Designing a minibinder against a DUF6262 family protein

The site on this DUF6262 family protein from Gammaproteobacteria mixes aromatic rings with lysines and arginines on a mostly helical surface. A binder has to cover the rings without stranding the nearby charges away from water. All structures and binding outcomes here are computed predictions, and none has been measured.

Target sequence: MSNERYITEHVKNKIIKIIDLMVARNEKVTWDKIAQAAGYTRAALSRDEEIKEAYQKAKKGSRILRTDAQKIADLTNEVSKLEDKVKKLNLLKKNYENKYIRWLYNASNSGVSEEILNRPLPDTMKTTKRKKGMN

Starting binder, 83 residues: SEALRRLREALDEAMRGNPPSAEAIRRVIALLREYLERKRAGGVGAEEAESLDRDVDRMFAGASPDEAWNPLADIDDRVDALD

This is the structural model for those sequences.
Amino acid sequence: MSNERYITEHVKNKIIKIIDLMVARNEKVTWDKIAQAAGYTRAALSRDEEIKEAYQKAKKGSRILRTDAQKIADLTNEVSKLEDKVKKLNLLKKNYENKYIRWLYNASNSGVSEEILNRPLPDTMKTTKRKKGMN
Amino acid sequence: SEALRRLREALDEAMRGNPPSAEAIRRVIALLREYLERKRAGGVGAEEAESLDRDVDRMFAGASPDEAWNPLADIDDRVDALD
Repeated sequence: MSNERYITEHVKNKIIKIIDLMVARNEKVTWDKIAQAAGYTRAALSRDEEIKEAYQKAKKGSRILRTDAQKIADLTNEVSKLEDKVKKLNLLKKNYENKYIRWLYNASNSGVSEEILNRPLPDTMKTTKRKKGMN
Repeated sequence: SEALRRLREALDEAMRGNPPSAEAIRRVIALLREYLERKRAGGVGAEEAESLDRDVDRMFAGASPDEAWNPLADIDDRVDALD
């Protein structure tokens, strides 16, 4: 008497399709949302083993999709960070190249030969005291 | 995360029962309270964790074993919302 609205096979298949659609749309799958979308009480839905199985499968699949989405987001962030680092290193390299060209030009104008510029640093400057003392 | 995994396994086991066994329900409740305690200690979601902890006994109150599936599904949904 309280269950005058039984779930037919056709309606059951429609409900299972609703659940599958929630998963495909990456929507949060909850028992209340399924009942609201289907237009049936939770008590009526819980009597059907196939609907309960579809709900549990959908919950498990939804958790897997969210885990994959999080992994993709993390990897995307890591790629972005590495790209930024490469960009900064390329700018630094370009700045050193421009500085080298500028100093070479100014040295040539002041009569400093390339042979003089290629002289090795004295031993007091080859190893910075700052690097040794920082440990 | 280990507490959540154990809770989810217990929920899956209980919800496979027809009806869910009293032992399986007790295990879910015990693991739920353990998970909620850790969630409250972490601060994020603490109010919802307190709310669910208060609701657990009411959710099963007056329910026959045949009706225990719906409260288990509600717990599963509310745990997912906390995560």

The binder docks mainly through its fourth helix, with help from the first. Its W69 and A73 lie against target W31 and Y55, its N70 and D77 form hydrogen bonds nearby, and its aspartates pair with target R42, K59 and R63. Each round mutates the parent, the best design so far, and only an improvement replaces it. Mutated residues are always the binder's, and their contact partners are the target's.

Round 1 is R8→K + W69→Y + N70→Y. R8 rests against target R63, W69 against W31, K52, Y55 and Q56, and N70 hydrogen-bonds to W31 and S46. Computationally, this binder compares very unfavorably with the parent. It has no reliable placement, perhaps because tyrosine is too small at 69 and too large at 70.

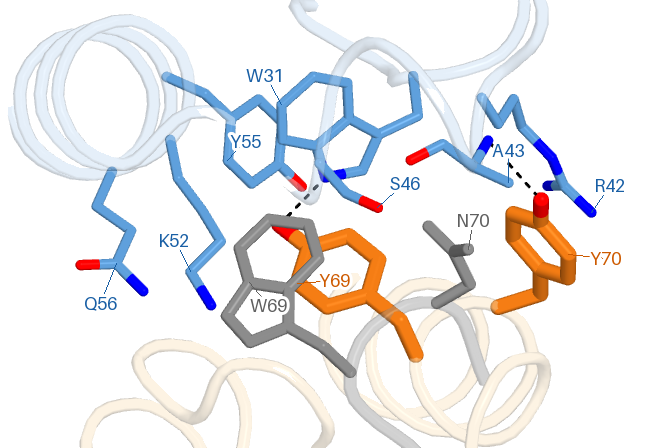
W69→Y and N70→Y near target W31, S46 and Y55, with old side chains gray, new ones orange and target residues blue. The close-ups each come from a single predicted structure, whose polar contacts are dashed; the text follows the consensus of the predictions, so the two can differ.

Round 2, A68→L + P71→L, changes fourth-helix residues with no lasting target contact. The pair is predicted to stabilize the complex and is carried forward. Neither leucine makes a steady contact either, so the benefit may be indirect: replacing proline could regularize the binding helix.

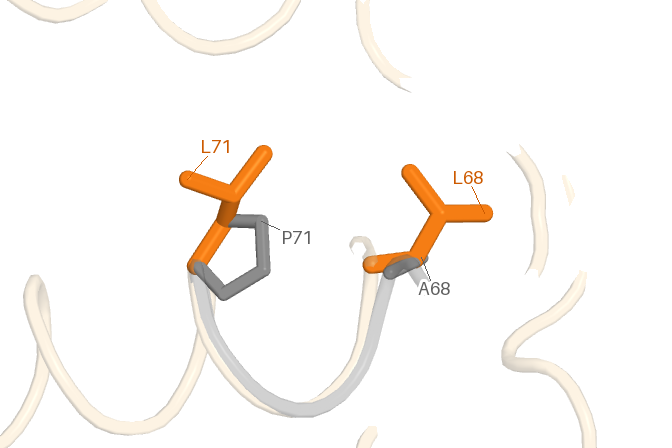
P71→L and A68→L, with no target residue near enough to draw.

Round 3 is R8→N + N18→G + D76→G. R8 touches target R63, loop residue N18 hydrogen-bonds to E49, and D76 forms salt bridges with K59 and R63. The predicted effect is strongly unfavorable, and the docking becomes uncertain. Glycine at 76 removes a charge and may also loosen the helix.

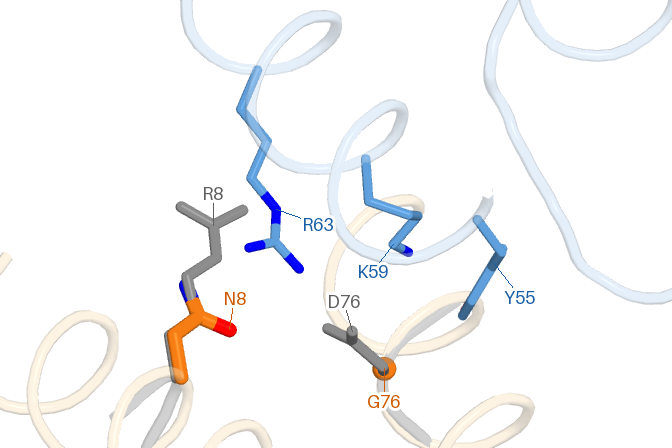
D76→G and R8→N overlaid on the parent's pose, near target K59 and R63.

Round 4 is M15→N + W69→M. First-helix M15 grazes target Y55 and Q56, while W69 lies against W31, K52 and Y55. This sequence is expected to bind much more loosely. No clear binding mode emerges, plausibly because flexible methionine cannot replace a broad, flat indole.

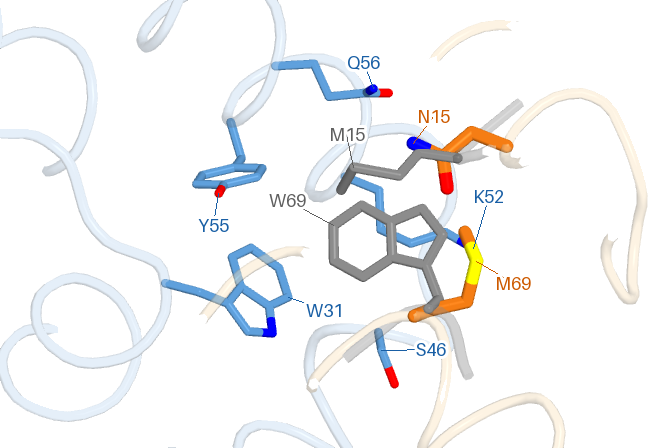
W69→M and M15→N overlaid on the parent's pose, near target W31, Y55 and Q56.

Round 5, R8→W + N18→T, replaces the arginine beside target R63 and the asparagine bonded to E49. In the model, this binder compares favorably with the parent and succeeds it. W8 lies against R63, while T18 only brushes E49. Elsewhere, binder D12 gains a hydrogen bond to Q56, D76 packing against K59, and D80 a salt bridge with R66. The ring probably preserves contact with R63 while relieving repulsion between positive charges.

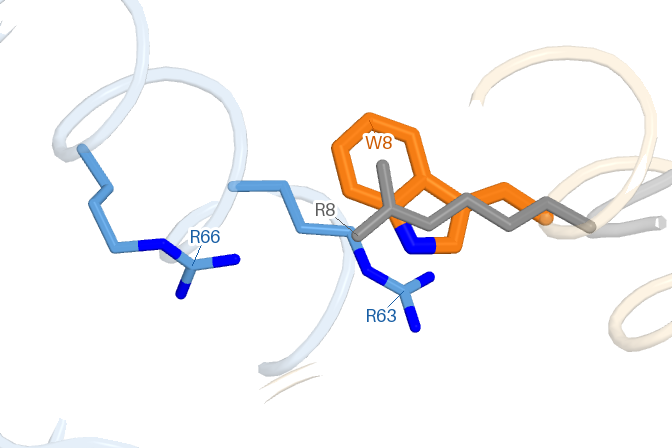
R8→W beside target R63 and R66.

Round 6 is N70→H + D77→Y. N70 bonds to target W31 and S46. D77 touches T30, hydrogen-bonds to Y55 and the W31 backbone, and pairs with K59. The mutations are predicted to destabilize the complex severely, leaving no trustworthy pose. Rings probably fit poorly where short polar groups make such closely spaced bonds.

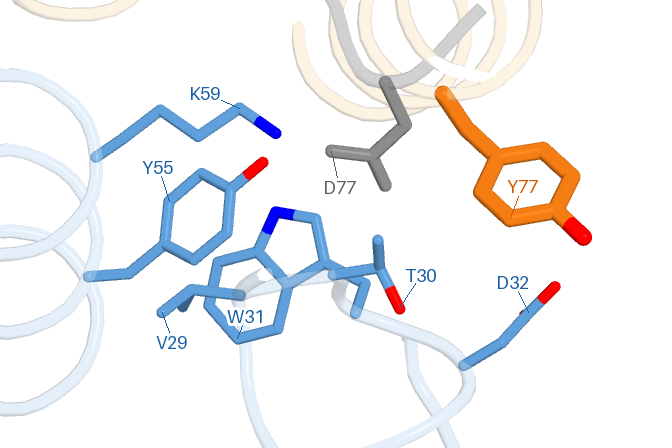
D77→Y among target T30, W31, Y55 and K59.

Round 7 is W8→R + N70→D + A73→S. W8 covers target R63, N70 bonds to W31 and S46, and A73 nestles against W31 and Y55. The computed effect is very unfavorable, with no dependable docking. Restored repulsion at 8, a lost hydrogen-bond donor at 70 and a hydroxyl against the rings could each contribute.

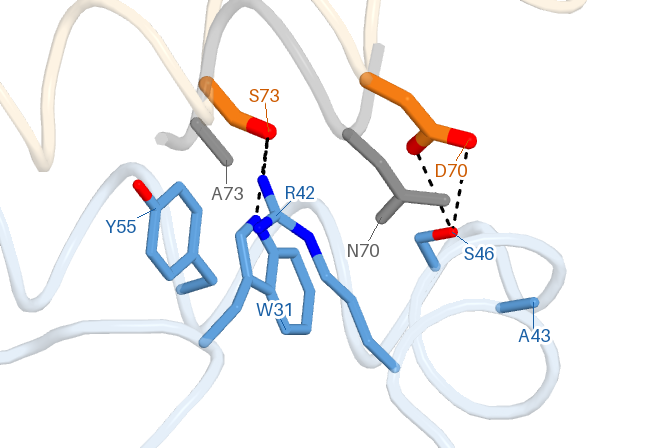
N70→D and A73→S near target W31, S46 and Y55.

Round 8 is W8→Y + E67→D + D76→Q. W8 touches target R63, E67 has no steady partner, and D76 pairs with K59 and R63. This sequence is predicted to bind more tightly and becomes the parent. Y8 stays against R63, D67 remains unengaged, and Q76 lies along K59 while hydrogen-bonding to Y55, Q56 and R63. Binder M15 shifts from Y55 to Q56 and A73 gains a backbone hydrogen bond to Y55, while D12 loses its bond to Q56 and D80 its backbone bond to K28. Glutamine's reach and ability to both donate and accept hydrogen bonds may outweigh the lost salt bridges, though its share is not isolated.

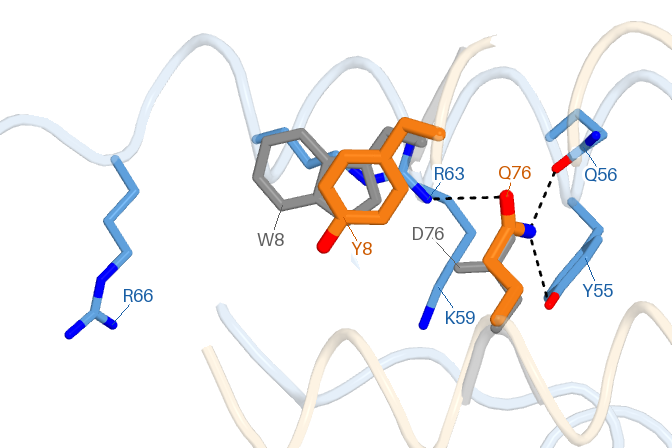
D76→Q and W8→Y near target Y55, Q56, K59 and R63.

Round 9 is N70→M + D74→L + D77→Q. N70 bonds to target W31, R42 and S46, D74 pairs with R42 close to D32, and D77 links W31, Y55 and K59. Computationally, this binder fares far worse than the parent and finds no settled position. Losing so much polar bonding likely outweighs any relief of repulsion from D32.

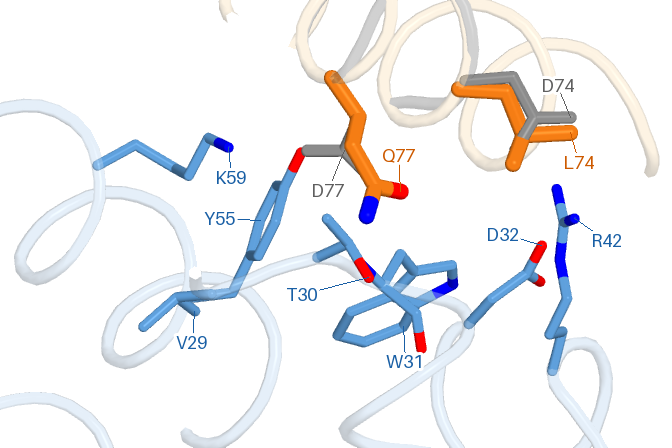
D77→Q and D74→L overlaid on the parent's pose, near target D32, R42 and K59.

Round 10, G45→L + D83→S, changes a loop glycine and the binder's last residue, neither in steady contact with the target. The modelled complex is greatly destabilized and its geometry uncertain. The contacts do not explain this, although the loop may need glycine's backbone freedom.

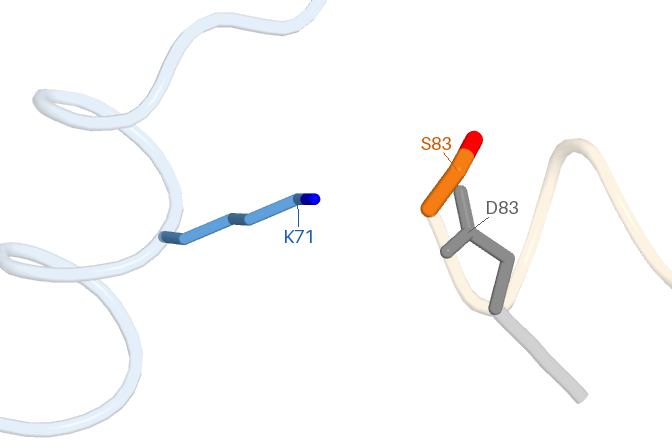
D83→S overlaid on the parent's pose, near target K71.

Round 11 is Y8→A + A81→G + D83→S. Y8 rests on target R63, A81 skims K28, and D83 has no regular partner. The prediction is sharply unfavorable. The binder shifts, none of the new residues holds a contact, and binder Q76 loses its bond to R63. The ring at 8 may help position that arginine, and glycine may fray the helix end.

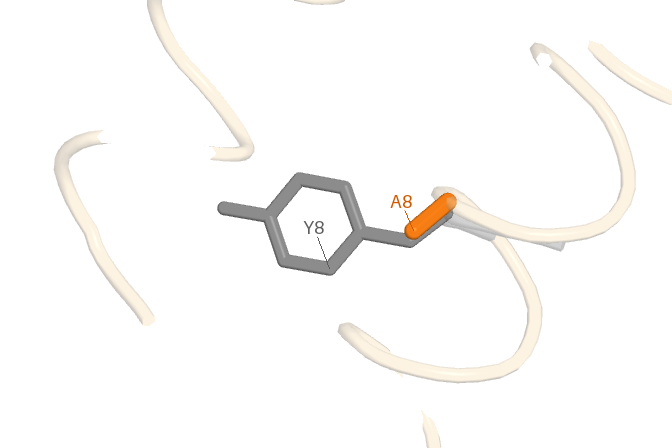
Y8→A with the parent overlaid on the variant's pose, and no target residue near enough to draw.

Round 12 is D12→N + D77→E. D12 forms a salt bridge with target K60, and D77 ties together Y55, K59 and the W31 backbone. This sequence is expected to bind far more loosely, with no convincing pose. Glutamate keeps the charge, so length may matter at 77, but neutralizing D12 could also be responsible.

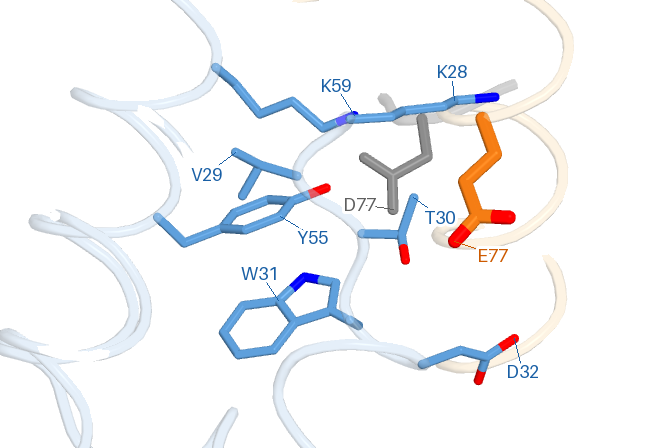
D77→E among target T30, W31, Y55 and K59.

Round 13, W69→M + N70→M + A73→L, replaces residues that all contact target W31, with W69 and A73 also meeting Y55. In the model, this binder compares very poorly with the parent and cannot be placed reliably. Hydrophobicity alone seems insufficient here, and leucine may crowd the space alanine fits.

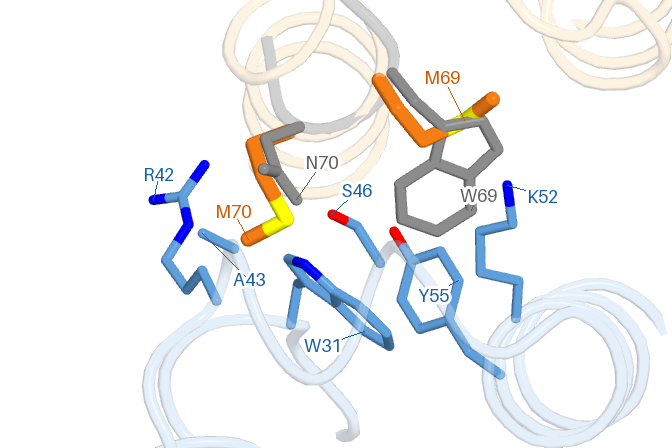
N70→M and W69→M overlaid on the parent's pose, near target W31, S46 and Y55.

Round 14 is R40→I + D83→S. Neither second-helix R40 nor terminal D83 steadily touches the target. Predicted stability is about unchanged, so the parent stays. I40 makes no lasting contact, and S83 just reaches target R66. This apparent tolerance of serine points to the other mutations in rounds 10 and 11.

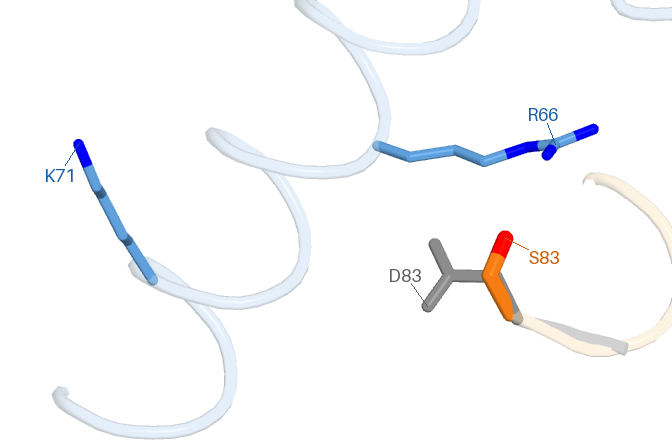
D83→S near target R66 and K71.

Round 15 is L71→R + Q76→L + D77→L. L71 grazes target R42, Q76 bonds to Y55, Q56 and R63, and D77 to W31, Y55 and K59. The computed effect is heavily unfavorable, and the binding mode is unresolved. Leucine side chains cannot make those bonds, and arginine at 71 may repel R42.

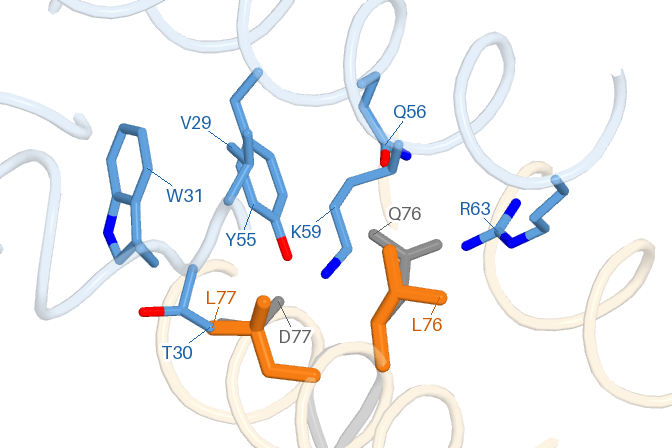
D77→L and Q76→L overlaid on the parent's pose, near target Y55, K59 and R63.

Round 16 is D74→E + D77→S + A81→E. D74 pairs with target R42, D77 engages W31, Y55 and K59, and A81 lightly touches K28. Predicted binding is much looser, without a well-defined pose. The binder becomes more negative overall, which suggests that carboxylate placement matters more than net charge.

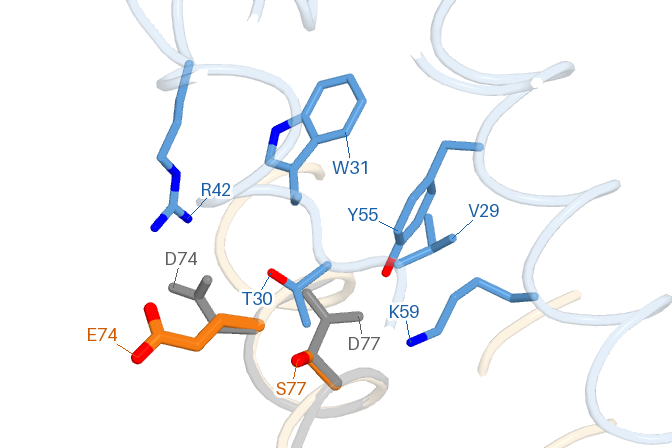
D77→S and D74→E overlaid on the parent's pose, near target W31, R42 and K59.

Round 17 is Y8→R + N70→D. Y8 lies on target R63, and N70 bonds to W31, R42 and S46. Computationally, this binder falls far below the parent, and its placement is doubtful. Earlier parents dock with R8, so suspicion falls more on losing the amide at 70, though repulsion from R63 may add to it.

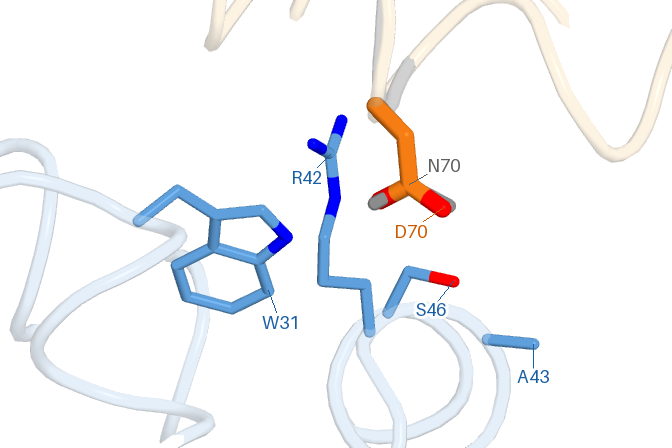
N70→D overlaid on the parent's pose, near target W31, R42 and S46.

Round 18 is A73→S + D74→F + Q76→H. A73 sits against target W31 and Y55, D74 pairs with R42, and Q76 bonds to Y55, Q56 and R63. The mutations are predicted to destabilize the complex greatly, and no credible pose remains. Phenylalanine cannot form the salt bridge, and histidine may not reproduce glutamine's bonding geometry.

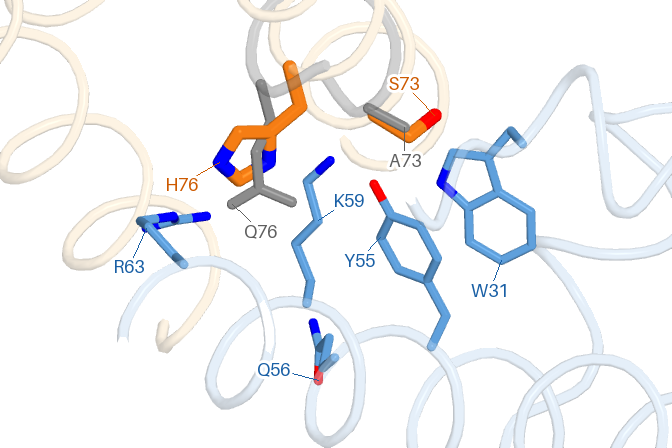
Q76→H and A73→S near target W31, Y55, Q56 and R63.

Round 19 is W69→Y + D83→S. W69 covers target W31, K52 and Y55, while D83 lacks a steady partner. The modelled effect is strongly unfavorable. Y69 hydrogen-bonds to W31 and touches W31, S46 and K52 but not Y55, and S83 gains a backbone hydrogen bond to R66. Binder N70 loses its W31 bond and R42 packing, and D12 its K60 salt bridge. Given round 14, the smaller ring is the likelier cause.

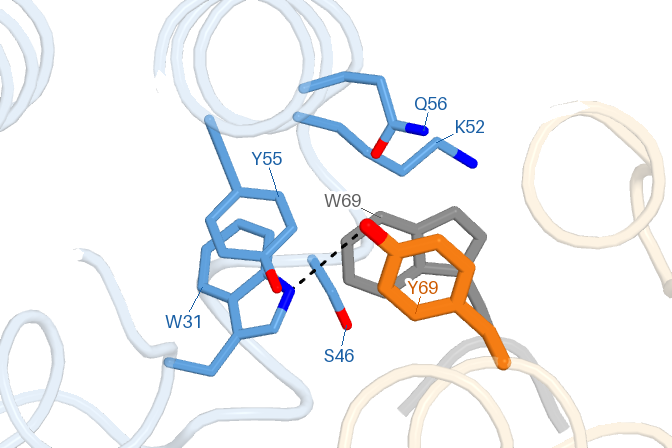
W69→Y among target W31, S46, K52 and Y55.

The best design comes from round 8 and carries R8→Y + N18→T + E67→D + A68→L + P71→L + D76→Q. It is predicted to bind far better than the starting binder, with a confidently modelled interface.

Final sequence: SEALRRLYEALDEAMRGTPPSAEAIRRVIALLREYLERKRAGGVGAEEAESLDRDVDRMFAGASPDDLWNLLADIQDRVDALD

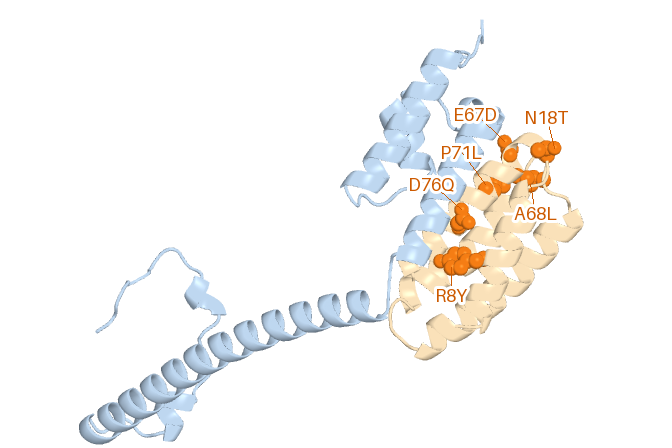
The final complex, with the target pale blue, the binder pale orange and side chains that differ from the start as orange spheres.

The predictions favor a fourth helix closely fitted around target W31 and Y55. On the binder, that means tryptophan at 69 for broad packing, asparagine at 70 for bonds to W31 and S46, a small alanine at 73, and aspartate at 77 to join Y55, K59 and the W31 backbone. Around this core, the favored design pairs binder D74 with target R42, D80 with K59 and R63, and D12 with K60. It also has glutamine at 76, an aromatic residue at 8 facing target R63, and leucines at 68 and 71 that may support the helix.

The predictions argue against a positive charge at 8, smaller side chains at 69, hydrophobic replacements for the polar contacts, new glycines in the binding helix and, tentatively, bulk at loop position 45. Even conservative swaps at 70 and 77 appear only in variants predicted to bind far worse. Because every round combines mutations, these preferences are inferences, best supported at binder positions 69, 70 and 77, where varied replacements all point the same way.